The starting design is a 68-residue helical minibinder against the lipid A 3-O-deacylase PagL from Rubrimonas. All structures and binding outcomes here are computed, and none has been checked by experiment.

Target sequence: MRTVLAALLAASPGVAGADLGPYALSAFGGTTLDNTWDEVFLSPGSIEFTDSHLAGAAVSARVAEPLDGLSIELEGQIVRHFGGQTHWEVNAPIAVARWSRFPWDETVRSSAAFGLGLSLAGETPAQEVENEGDSQAFMAYWMIELEVAAPDSPWSLIGRLHHRSTAYGLFGEDGGSNALAMGLRRRF

Starting binder: DEEKRKEFKKEIIKLLEYIIKVAKKLGVPPEVVEFLEKLLEKLKKSDSLKDFEDAFLDLIKFLGEIFR

The two are predicted to dock like this:
Amino acid sequence: MRTVLAALLAASPGVAGADLGPYALSAFGGTTLDNTWDEVFLSPGSIEFTDSHLAGAAVSARVAEPLDGLSIELEGQIVRHFGGQTHWEVNAPIAVARWSRFPWDETVRSSAAFGLGLSLAGETPAQEVENEGDSQAFMAYWMIELEVAAPDSPWSLIGRLHHRSTAYGLFGEDGGSNALAMGLRRRF
Amino acid sequence: DEEKRKEFKKEIIKLLEYIIKVAKKLGVPPEVVEFLEKLLEKLKKSDSLKDFEDAFLDLIKFLGEIFR
Repeated sequence: MRTVLAALLAASPGVAGADLGPYALSAFGGTTLDNTWDEVFLSPGSIEFTDSHLAGAAVSARVAEPLDGLSIELEGQIVRHFGGQTHWEVNAPIAVARWSRFPWDETVRSSAAFGLGLSLAGETPAQEVENEGDSQAFMAYWMIELEVAAPDSPWSLIGRLHHRSTAYGLFGEDGGSNALAMGLRRRF
Repeated sequence: DEEKRKEFKKEIIKLLEYIIKVAKKLGVPPEVVEFLEKLLEKLKKSDSLKDFEDAFLDLIKFLGEIFR
């Protein structure tokens, strides 16, 4: 089934920005911030990186396309924190909404995405306790992502705002963290 | 180019209209829906990339106030 579908997509001439397949494997690395998430966009000159770093890998699948240019994906990721803190973090399931239509599409394939899901850390993250006074292993996860690639390449560069959230107290009164990460993605 | 900007404007308006429709269906608080509707009107009146940037920053400021 998948082999036949991939061959059919590859043999479909004249499709600009050809479908690169519904699956992706991503790898990324980053550093946690002392900033609130909105400061990343509103005051980027004020970004303060910490000594707490992360590396992660993710798998994802497109599961719906409710509007032309808008896709829904399901993602799972595993993350290792190191440096100022050391622990594992698993973020799954993550529902991702991705927008892929931009005025420069003929030159650069790009997308912007928002993901929302669940997060479980292997222990209460020390950086979150240090910054927020307390935290917990089980929290909400969300992310904002930008992706860029050559129009026909299955390889892309990604940038993420990686965020653990109390979700207005649903997962506790205190906690949460922000990290900026960069990485590579291969779409299938 | 002005043609591509106008096409992008049409596409973003469709996206925001869809988001507002889903937000109402899911019972999102009225103040969030009202903000989104005001943002939609601002985008409909836009005629430059600067206007799009201003709309994006408005969105980020609003979300930063309600999601910490």

The binder's first helix lies along the target's Leu67, Leu70, Trp99 and Arg101 to Pro103, with salt bridges to Arg101 and Glu106. Its third helix covers a helical patch formed by the target's Trp37, Asp38, Phe41 and Leu42, and its C-terminal end reaches the target's Tyr168.

## Mutant 1: E7R

Binder Glu7, in helix 1, has no steady contact with the target. The E7R variant is predicted to bind more tightly than the starting design and becomes the current lead. Arg7 makes no steady contact either, so any benefit is probably indirect, perhaps through altered charge.

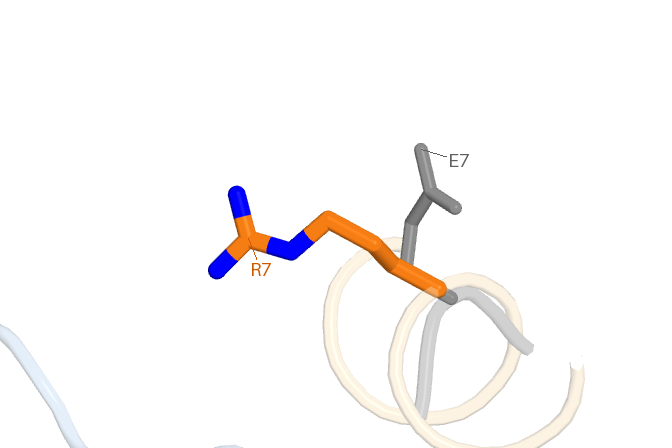
E7R, with no target residue close enough to draw; close-ups show the old side chain gray, the new one orange and target residues blue. The close-ups each come from a single predicted structure, whose polar contacts are dashed; the discussion ignores those that don't recur across predictions.

## Mutant 2: Y18M

Binder Tyr18, further along helix 1, rests against the target's Pro66 and Leu70. Introducing Y18M severely compromises predicted affinity, and it is dropped. The model cannot place this mutant reliably. A flexible methionine may be a poor substitute for a broad, rigid ring.

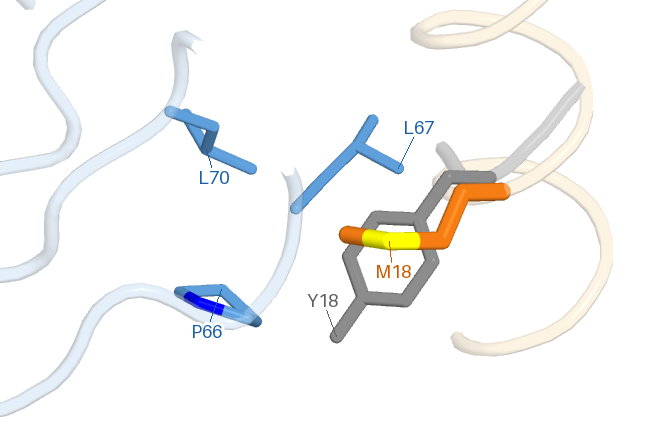
Y18M beside target Pro66, Leu67 and Leu70.

## Mutant 3: R68H

Arg68, the binder's last residue, only grazes the target's Thr36. With R68H, predicted binding appears essentially unaffected, so the lead keeps arginine. His68 has no steady contact, and binder Glu11 loses its salt bridge to target Arg101. The terminal side chain seems to contribute little.

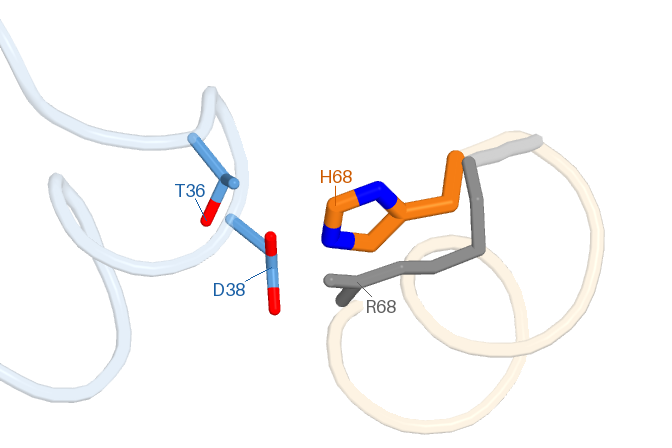
R68H near target Thr36 and Asp38.

## Mutant 4: L15M

Binder Leu15, in helix 1, nestles among the target's Leu67, Leu70 and Trp99. Predicted binding worsens with L15M, and leucine stays. No dependable pose emerges. Methionine is also hydrophobic, which suggests that leucine's branched shape matters here.

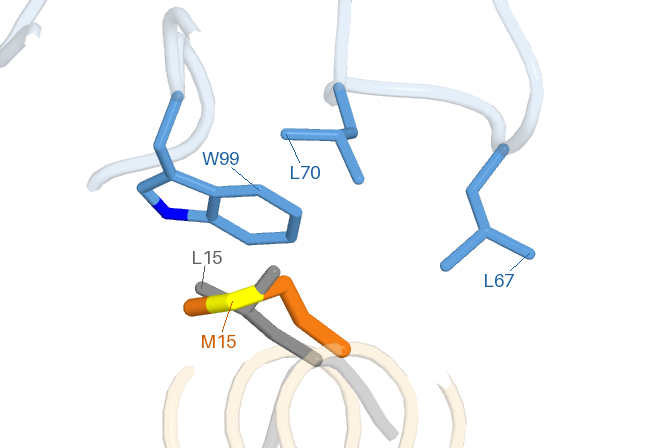
L15M with target Leu67, Leu70 and Trp99.

## Mutant 5: I60D

Binder Ile60, in helix 3, contacts the target's Trp37, Asp38, Phe41 and Leu42. The I60D binder is a far weaker predicted hit than the current lead and is discarded. Its placement is uncertain, but aspartate would likely bury a charge in a greasy patch, next to the target's similarly charged Asp38.

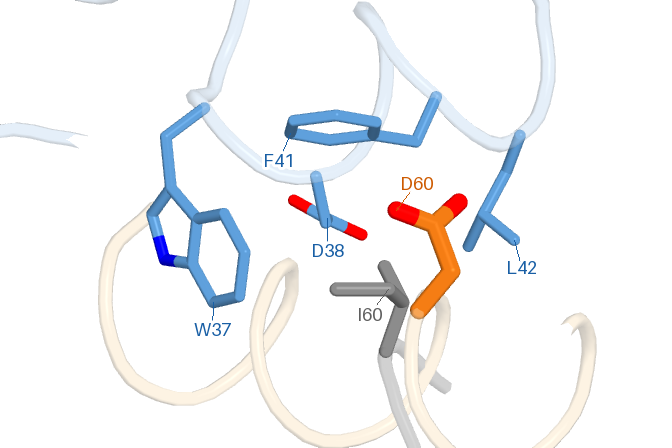
I60D, laid onto the earlier design's pose, with target Trp37, Asp38, Phe41 and Leu42.

## Mutant 6: E11D

Binder Glu11, in helix 1, touches the target's Trp99 and Arg101 and forms a salt bridge with the latter. The E11D complex is predicted to be tighter than the current lead's, so the mutation is carried forward. Asp11 keeps the same contacts, which therefore don't explain the gain. Possibly the shorter acid gives up less flexibility on pairing.

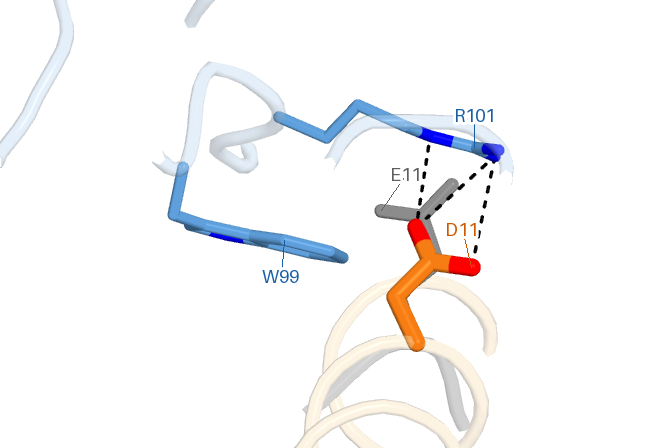
E11D with target Trp99 and Arg101.

## Mutant 7: L15K

In the current lead, binder Leu15 lies against the target's Leu70 and Trp99. L15K cuts computed affinity sharply and is not kept. The model finds no convincing pose. Lysine would bring a charge to a nonpolar surface and, like methionine, lacks leucine's branching.

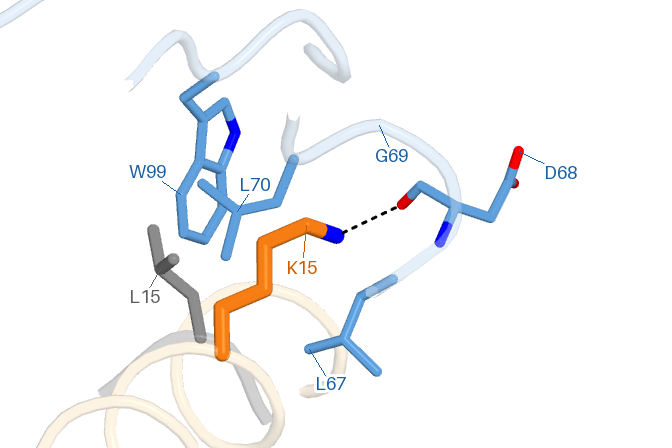
L15K with target Leu67, Asp68, Gly69, Leu70 and Trp99.

## Mutant 8: L63I

Binder Leu63, in helix 3, leans on the target's Trp37. In the presence of L63I, modelled binding appears greatly diminished, so leucine remains. The mutant has no trustworthy pose to inspect. Isoleucine branches nearer the backbone, which may spoil the fit against the tryptophan or strain the helix.

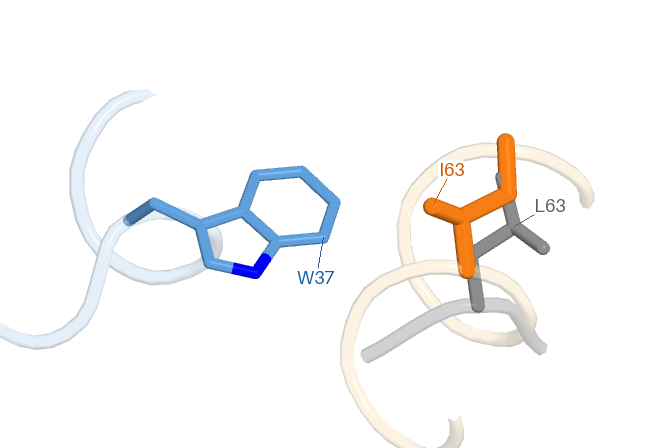
L63I with target Trp37.

## Mutant 9: F8L

Binder Phe8, in helix 1, meets the target's Phe102 and Pro103. Expected binding worsens with F8L, and the lead is unchanged. Leu8 keeps Pro103 but loses Phe102. Elsewhere, binder Arg7 picks up target Pro103 and binder Tyr18 picks up target Leu67, while binder Ile12 leaves target Trp99. Losing the ring probably lets the helix settle less favorably.

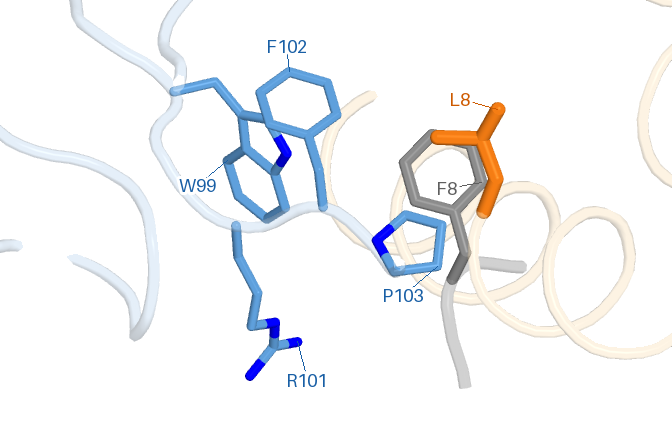
F8L with target Trp99, Arg101, Phe102 and Pro103.

## Mutant 10: F67M

Binder Phe67, in the C-terminal loop, sits against the target's Tyr168. The F67M binder is a stronger predicted hit and takes over as the current lead. Met67 contacts the target's strand residues Phe114 and Trp142 instead. Its flexible chain plausibly reaches an aromatic surface that the stiffer ring could not.

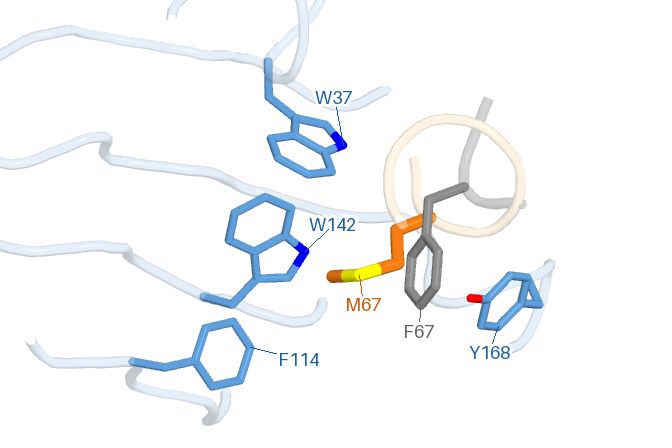
F67M with target Trp37, Phe114, Trp142 and Tyr168.

## Mutant 11: Y18L

Binder Tyr18 still covers the target's Pro66 and Leu70. The Y18L variant is predicted to bind far less tightly than the current lead and is set aside. Leu18 merely brushes Leu70. Together with Y18M, this suggests that hydrophobicity is not enough and that tyrosine's reach or flat face is needed.

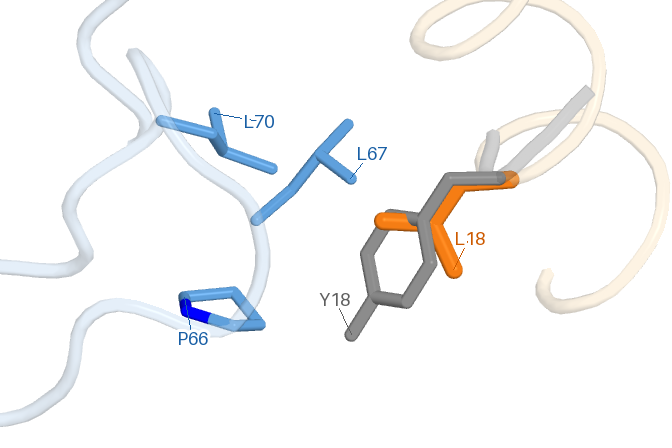
Y18L with target Pro66, Leu67 and Leu70.

## Mutant 12: R7F

Binder Arg7 has no steady target partner in the current lead. Introducing R7F lowers predicted affinity, so arginine is retained. Phe7 makes only a glancing contact with the target's Arg101. Arginine outdoes both glutamate and phenylalanine, perhaps through its positive charge or its liking for helices, though the contacts don't settle this.

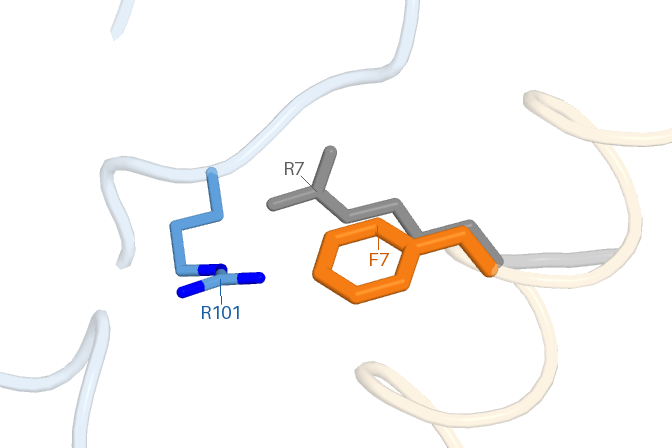
R7F near target Arg101.

## Mutant 13: L49Y

Binder Leu49, in helix 3, makes no lasting contact with the target. With L49Y, predicted binding appears enhanced, and this mutant becomes the current lead. Tyr49 reaches the target's Pro103. Aromatic rings stack well against proline, so the longer side chain probably extends the interface.

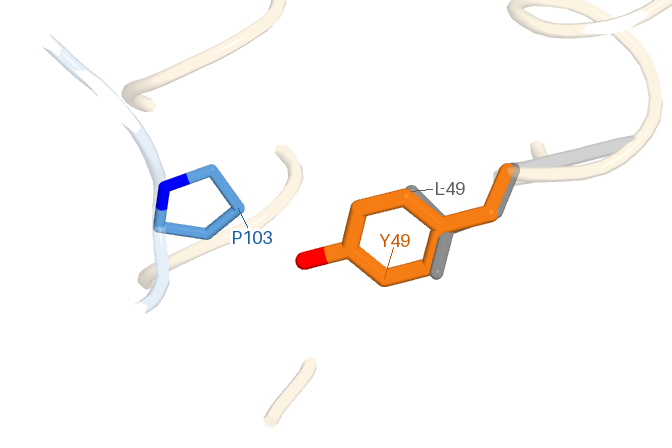
L49Y with target Pro103.

## Mutant 14: V28L

Binder Val28 sits in a loop with no steady target contact. Predicted binding holds with V28L, and the lead keeps valine. Leu28 also stays clear of the target, which likely explains why this conservative swap matters so little.

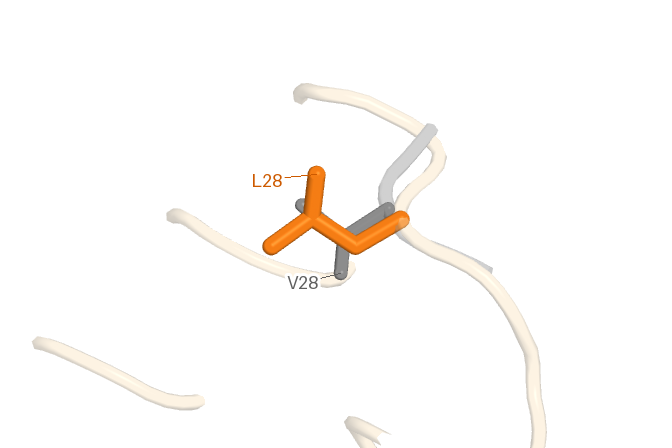
V28L, with no target residue close enough to draw.

## Mutant 15: D11I

Binder Asp11 touches the target's Trp99 and pairs with its Arg101. The D11I binder is a much weaker predicted hit, so aspartate stays. Ile11 still meets Trp99, but the salt bridge is gone and binder Lys4 loses contact with target Pro103. The missing charge pair is a likely cause, although R68H lost that bridge at no evident cost, so isoleucine's shape may also count.

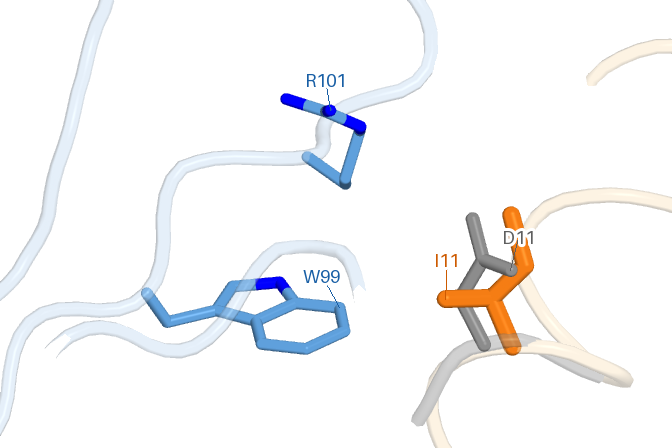
D11I with target Trp99 and Arg101.

## The final design

The best design carries E7R, E11D, L49Y and F67M. It is predicted to bind far better than the starting design, with a confidently modelled interface.

Final binder: DEEKRKRFKKDIIKLLEYIIKVAKKLGVPPEVVEFLEKLLEKLKKSDSYKDFEDAFLDLIKFLGEIMR

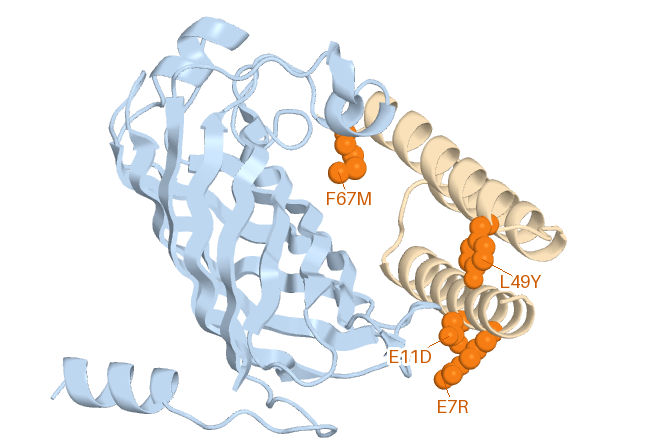
The final complex, with the target pale blue, the binder pale orange and side chains that differ from the start as orange spheres.

## What this target wants

Along the binder's helix 1, the predictions favor aromatic rings at Phe8, against the target's Phe102 and Pro103, and at Tyr18, against its Pro66 and Leu70. Between them, they favor Leu15 on the target's Leu70 and Trp99, and a short acid at position 11 for its Arg101. Arginine is preferred at position 7 despite lacking a steady contact.

On helix 3, they favor hydrophobic Ile60 and Leu63 at the target's Trp37 patch, and Tyr49 reaching its Pro103. In the tail, flexible Met67 suits the target's Phe114 and Trp142. The modelled interface also includes a salt bridge from binder Lys4 to target Glu106, and backbone hydrogen bonds from binder residues 66 to 68 to the target's Tyr168, Trp37, His163 and Ser165.

The predictions argue against charges at binder positions 15 and 60, aliphatic replacements for the rings at 8 and 18, and isoleucine in place of the acid at 11. Even mild swaps such as L15M and L63I are disfavored, whereas positions 28 and 68 tolerate the changes tried.